# A minibinder for a single-strand binding family protein

The target is a single-strand binding family protein from Eubacteriales.

Target sequence: MEITKKQEARVFGIKEAENRKNTIWANISTYEGKTQDGKSKYSSWNTNFVGGAYEKAKMLQEKDVIILTKAKIENTYDKEKEKLYVNLTVFDFEMKEIEAKDDE

Starting binder, the first template: NQQQQQRRRRHRRQARQQLRRLLRLLQQLLRANQEDEDGDEELDRQLQRQIRRIQRFLRNEDGGPEELAALNFSIEIEFRDDN

Predicted complex (target, then binder):
Amino acid sequence: MEITKKQEARVFGIKEAENRKNTIWANISTYEGKTQDGKSKYSSWNTNFVGGAYEKAKMLQEKDVIILTKAKIENTYDKEKEKLYVNLTVFDFEMKEIEAKDDE
Amino acid sequence: NQQQQQRRRRHRRQARQQLRRLLRLLQQLLRANQEDEDGDEELDRQLQRQIRRIQRFLRNEDGGPEELAALNFSIEIEFRDDN
């Protein structure tokens, strides 16, 4: 039984932000362990890549796996919309080793 | 209005589920920081504080919009040695 010391995430929906310069938006998926049935459990987070991470994120492709090294977590409840927002802002990250999937 | 009450109950249930997911993320980060020999003591304190606040809220089934807004926070996290 091992506990991951680094926060890994898989990146989806990579897109330049329209309303902010030098910002890339994406969803990231983090592993949360297994269910009682042995199935892997994941959570998805709205994430912005800014500053130095923006430059690195321009090289990201769909489904890339990264390791977060500097980030901000914000939890905000909007009373008007009655919705809880959890947003991540990534200031720096590292690429995890590339999966060996060269063939079809 | 019965539809609006059902919508508010659904939104509250969704918010509580989001908080449970957030709680698991924070607990994973806390464990990682504690296992790091050069772990950040201030980050440890901030993570523990927010974890306790979320847990206290989740134990109270009557928590509403004011209690949810009171849980707002922002935490910066860095996984680096100072040297």

All structures and outcomes here come from computation, not from measurements of binding.

## The first helix and the strand

Binder Ala15 grazes target Leu84, and binder Glu78 rests on target Lys70. What does A15F/E78S do?

Result: The predicted effect is negative. Phe15 reaches target Tyr77 and Leu84, while Ser78 keeps little contact. The shorter side chain at 78 may cost more than the ring adds.

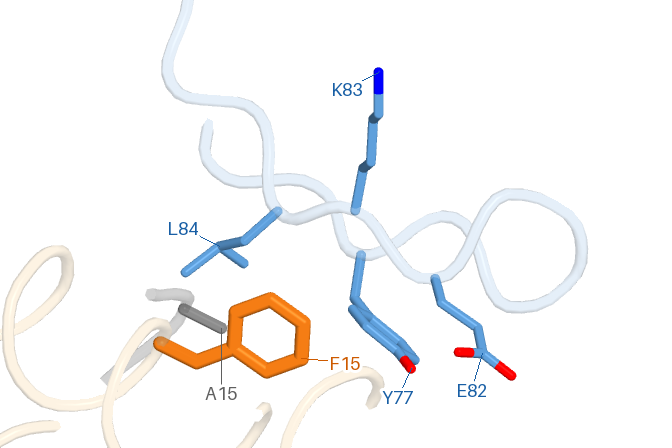
A15F near target Tyr77 and Leu84, with the old side chain gray, the new one orange and target residues blue. The close-ups each come from a single predicted structure, whose polar contacts are dashed; some don't hold up in repeat predictions, and the text doesn't count them.

Binder Leu29 lies lightly against target Gln7 and Ile73, and binder Leu68 sits on target Tyr77. How does L29R/L68N fare?

Result: It scores far below the template, with no reliable placement of the binder. Making both greasy positions polar may be the cause, but there are no contacts to confirm it.

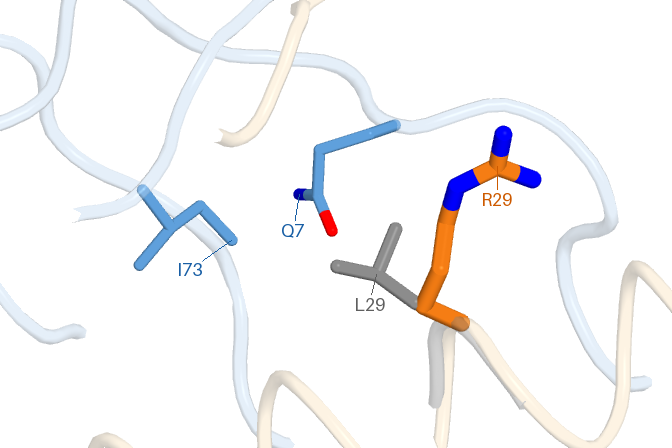
L29R, overlaid on the template's pose, beside target Gln7 and Ile73.

In the binder's strand, Ile75 pairs backbones with target Ile73, and Glu76 leans on target Lys72. What follows from I75R/E76A?

Result: The predicted effect is about neutral, and the template stays. Ala76 makes little contact, but Arg75 keeps the pairing, which probably matters more than either side chain.

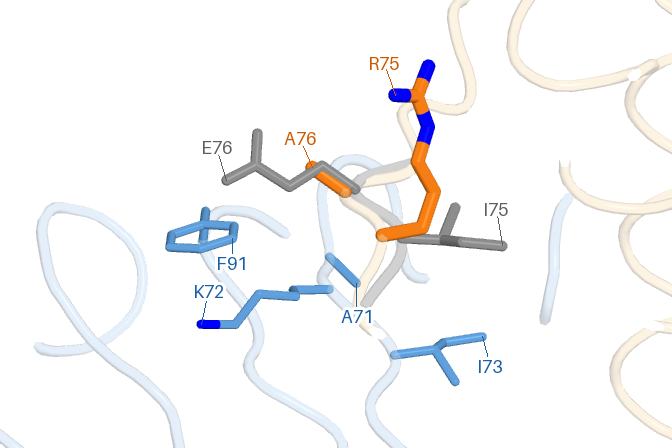
I75R/E76A beside target Lys72 and Ile73.

Binder Leu22 meets target Asn75 and Val86, while binder Leu25 covers target Trp45. What about L22F/L25V?

Result: This design is predicted to bind much more weakly. Both contacts persist and Phe22 adds target Ile73, but the binder's strand loses packing on target Ile73, Asn75 and Lys70. The reshaped helix surface may disturb the strand's seating.

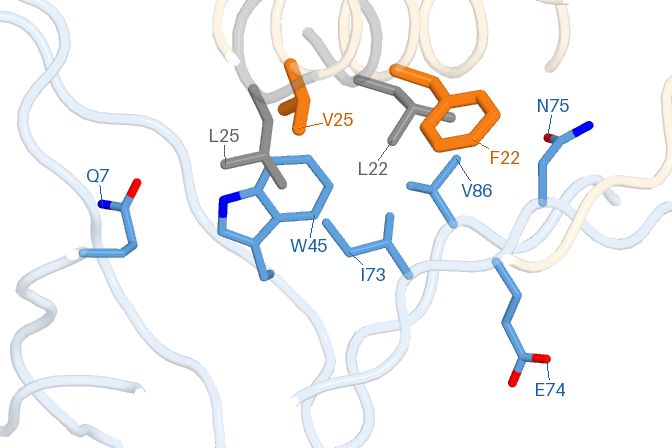
L22F/L25V among target Trp45, Ile73, Asn75 and Val86.

## Helix contacts around target Gln7 and Glu82

Binder Gln28 just brushes target Gln7, Tyr31 and Glu32, and binder Asp62 has no lasting contact. What happens with Q28R/D62E?

Result: The pair is predicted to stabilize the complex, and this design becomes the template. Arg28 hydrogen-bonds to target Gln7 and forms a salt bridge with target Glu32. Glu62 still makes no lasting contact, so the long, positive arginine is the likelier cause.

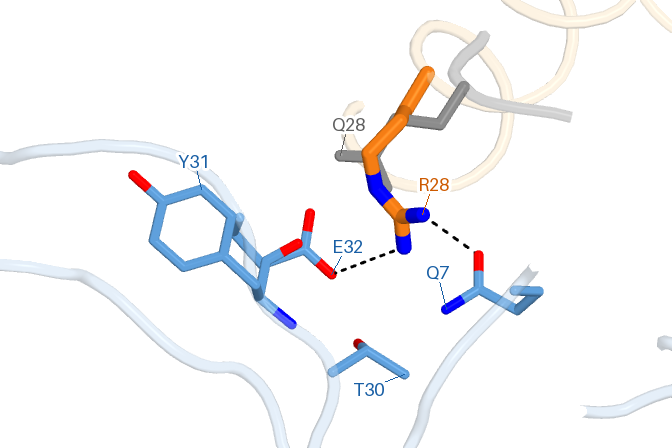
Q28R beside target Gln7 and Glu32.

Binder His11 touches and hydrogen-bonds to target Glu82, while binder Leu29 skims target Ile3, Gln7 and Ile73. Where does H11N/L29Y land?

Result: It scores above the template and replaces it. Asn11 bonds to the backbone of target Glu82. Tyr29 packs against target Ile3, Gln7 and Ile73 and hydrogen-bonds to Gln7. A large ring with a polar tip plausibly suits this mixed patch, though Asn11 may contribute too.

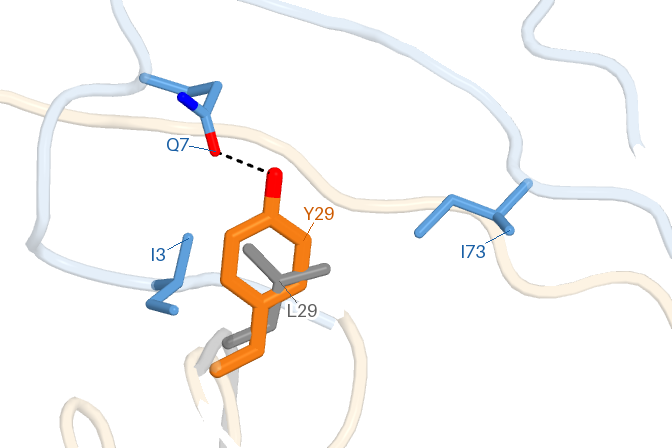
L29Y among target Ile3, Gln7 and Ile73.

Binder Arg28 links target Gln7 and Glu32, and binder Asp40 bonds to the backbone of target Glu2. What does R28K/D40N do?

Result: The design is predicted to bind more weakly. Lys28 keeps the Gln7 bond but not the salt bridge, and Asn40 loses its hold. Arginine's broad tip may be better at spanning partners, although either mutation could be responsible.

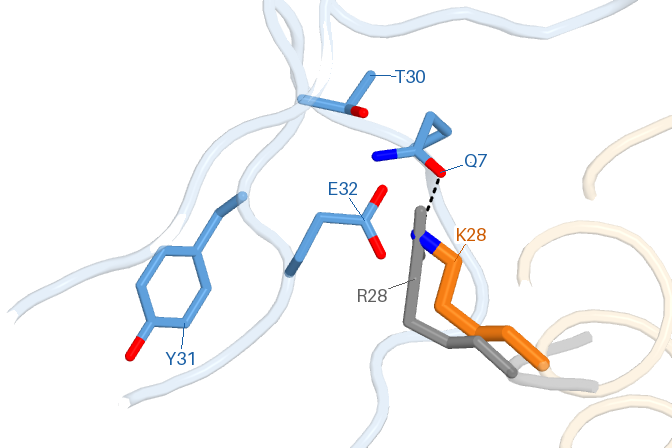
R28K near target Gln7 and Glu32.

## The strand and the target's N-terminus

Binder Leu43 lies on target Met1 and Ile3, and binder Phe73 both pairs with and packs against target Asn75. How does L43N/F73V compare?

Result: It scores below the template. Val73 keeps the backbone pairing without the packing, and Asn43 drifts out of contact. The loss of nonpolar surface at both sites is a likely explanation.

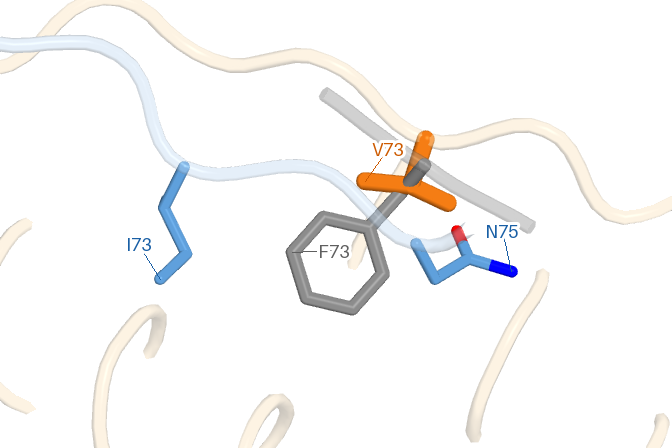
F73V beside target Ile73 and Asn75.

Binder Glu76 contacts target Lys72 and Phe91. Binder Arg80 touches target Thr4, forms a salt bridge with target Glu2 and pairs backbones with target Ile3. What comes of E76I/R80E?

Result: The predicted effect is negative. Ile76 retains only target Lys72, and Glu80 merely grazes target Lys5. Since alanine was tolerated at 76 on the first template, the charge reversal near target Glu2 is the stronger suspect.

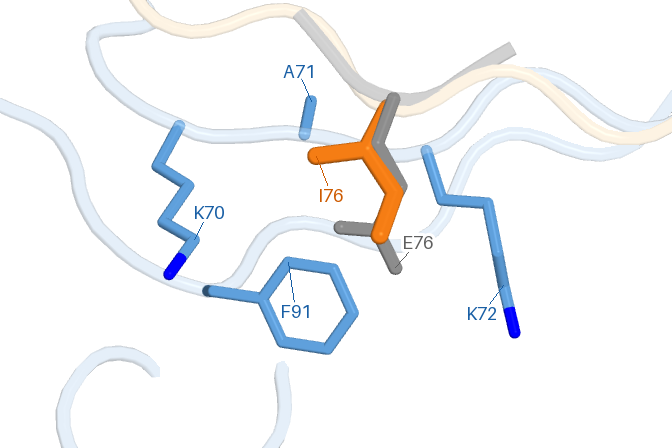
E76I near target Lys72 and Phe91.

## Around target Trp45 and Asn75

Binder Arg8 forms a salt bridge with target Glu82. Binder Arg21 lies along target Ser43 and Trp45 and bonds to the backbone of target Ser44. What does R8T/R21Y bring?

Result: It is predicted to destabilize the complex greatly. Thr8 offers a hydrogen bond in place of the salt bridge, and Tyr21 keeps only Trp45. Both sites may need a long, positive side chain.

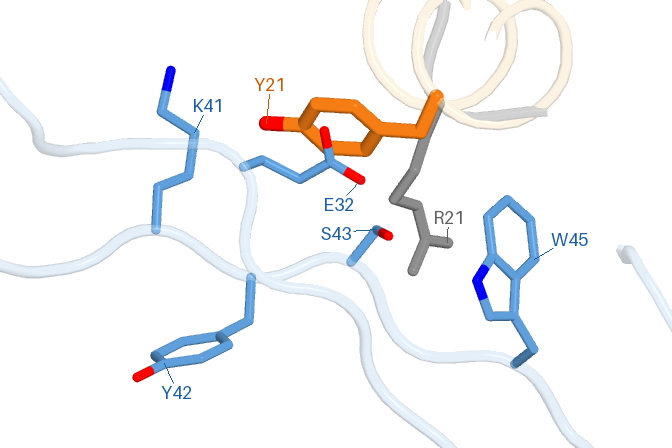
R21Y near target Ser43 and Trp45, with the old binder overlaid on the new pose.

Binder Leu25 sits on target Trp45, and binder Leu68 on target Tyr77. How does L25W/L68V fare?

Result: The predicted effect is strongly negative. Trp25 adds target Gln7 and Ile73, and Val68 adds target Leu84. However, binder Arg21 leaves Trp45, and binder Tyr29 loses target Ile3 and its bond to Gln7. The bulky indole may displace its neighbors.

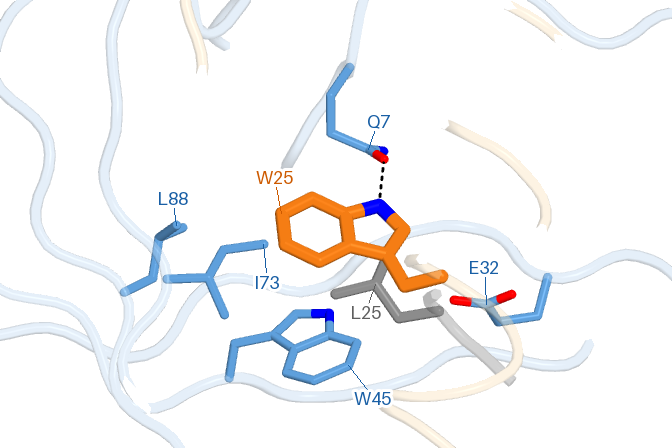
L25W among target Gln7, Trp45 and Ile73.

Binder Leu19 rests on target Leu84, and binder Phe73 on target Asn75. What about L19S/F73Q?

Result: Weaker binding is predicted. Ser19 hardly reaches Leu84, and Gln73 keeps only the backbone pairing. These polar replacements probably give up useful packing.

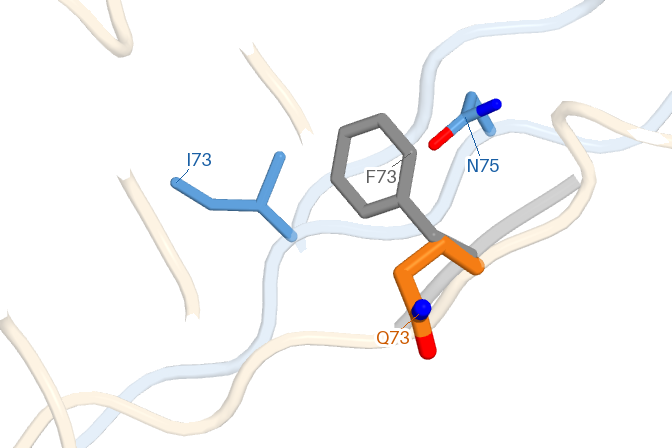
F73Q beside target Ile73 and Asn75.

Binder Leu22 faces target Asn75 and Val86, and binder Leu25 faces target Trp45. What happens with L22E/L25K?

Result: The design scores far below the template. Both new residues keep those partners, and Lys25 takes over binder Arg21's bond to the backbone of target Ser44. Placing charges against a largely nonpolar surface likely costs water contacts that the interface cannot replace.

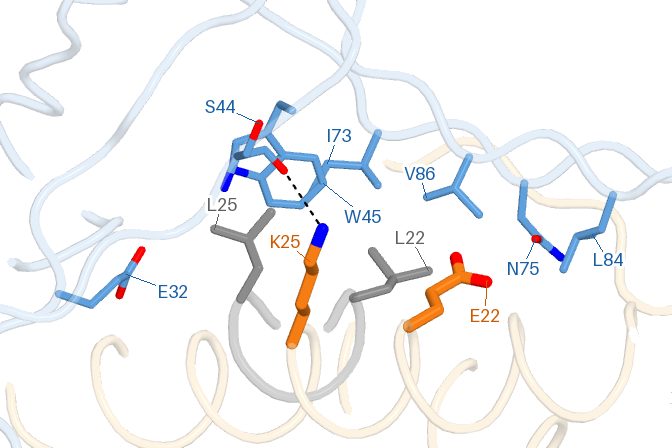
L22E/L25K near target Ser44, Trp45, Asn75 and Val86.

Binder Arg21 runs along target Ser43, Ser44 and Trp45, while binder Tyr29 covers target Ile3, Gln7 and Ile73. What does R21K/Y29R do?

Result: The pair is predicted to destabilize the complex. Lys21 reproduces the old contacts. Arg29 bonds to target Gln7 and the backbone of target Thr4 and Lys5, but lacks the ring's packing, which seems the more probable loss.

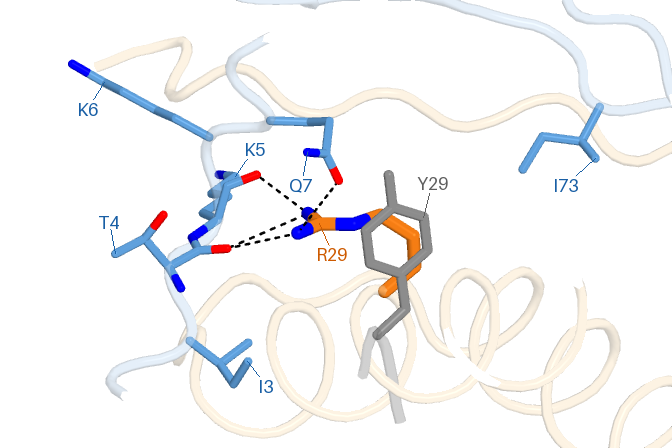
Y29R near target Ile3, Thr4, Lys5, Gln7 and Ile73.

## Nonpolar packing across helix and strand

Binder Leu22 spans target Asn75 and Val86, and binder Phe73 also lies on Asn75. How does L22V/F73M compare?

Result: It scores below the template. Met73 packs against target Ile73 and Asn75, whereas Val22 reaches only Val86. Valine may be too short, though the missing ring could also matter.

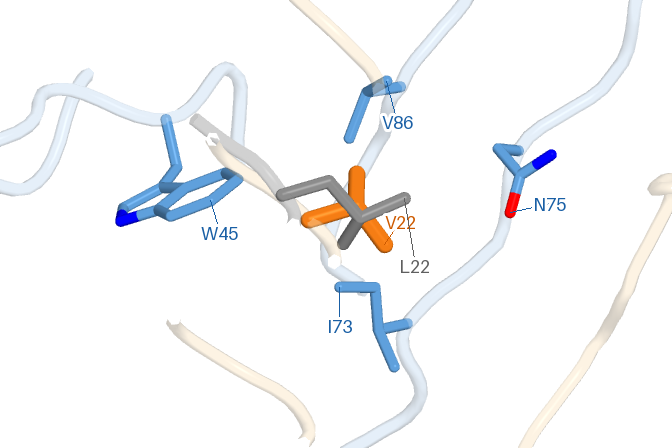
L22V near target Asn75 and Val86.

Binder Phe79 nestles among target Ile3, Gln7, Leu68 and Thr69, and pairs backbones with Thr69. With binder Leu22 again on target Asn75 and Val86, what does L22V/F79L give?

Result: Much weaker binding is predicted. Val22 again keeps only Val86, and Leu79 retains just the backbone pairing. The previous design shares L22V and falls less far, suggesting that the ring at 79 is harder to replace than the one at 73.

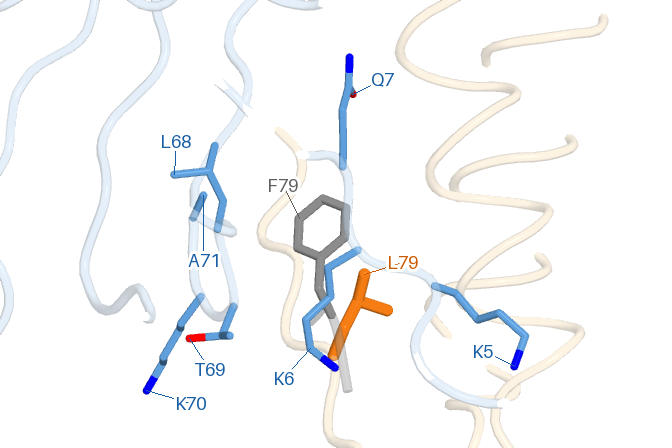
F79L near target Gln7, Leu68 and Thr69.

## What this target wants

The best design carries H11N/Q28R/L29Y/D62E. It scores far above the starting binder, and its interface is predicted with confidence.

Final sequence: NQQQQQRRRRNRRQARQQLRRLLRLLQRYLRANQEDEDGDEELDRQLQRQIRRIQRFLRNEEGGPEELAALNFSIEIEFRDDN

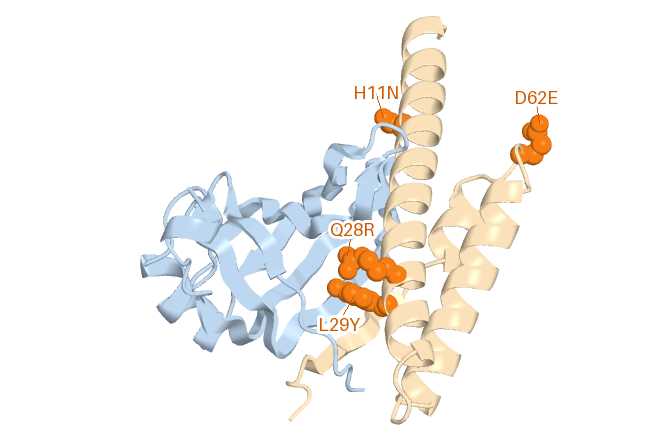
The final complex, with the target pale blue, the binder pale orange and side chains that differ from the start as orange spheres.

Because mutations come in pairs, preferences at single positions are inferences. The predictions favor a binder strand whose backbone pairs along target Thr69 to Asn75, with phenylalanine at binder positions 73 and, especially, 79. The side chains at binder 75 and 76 seem more forgiving.

On the first helix, they favor leucine at 19, 22 and 25, against target Leu84, Val86 and Trp45 respectively, and tyrosine at 29 against target Ile3, Gln7 and Ile73. Binder Leu43 and Leu68 are best kept over target Met1 and Tyr77.

Around this core, they favor binder arginines at 8, 28 and 80, facing target Glu82, Glu32 and Glu2, and a long, positive side chain at 21 beside target Trp45.

They disfavor charged or polar replacements at the nonpolar sites, a negative charge at binder 80, and both larger and smaller side chains at binder 22 and 25, even when those add contacts.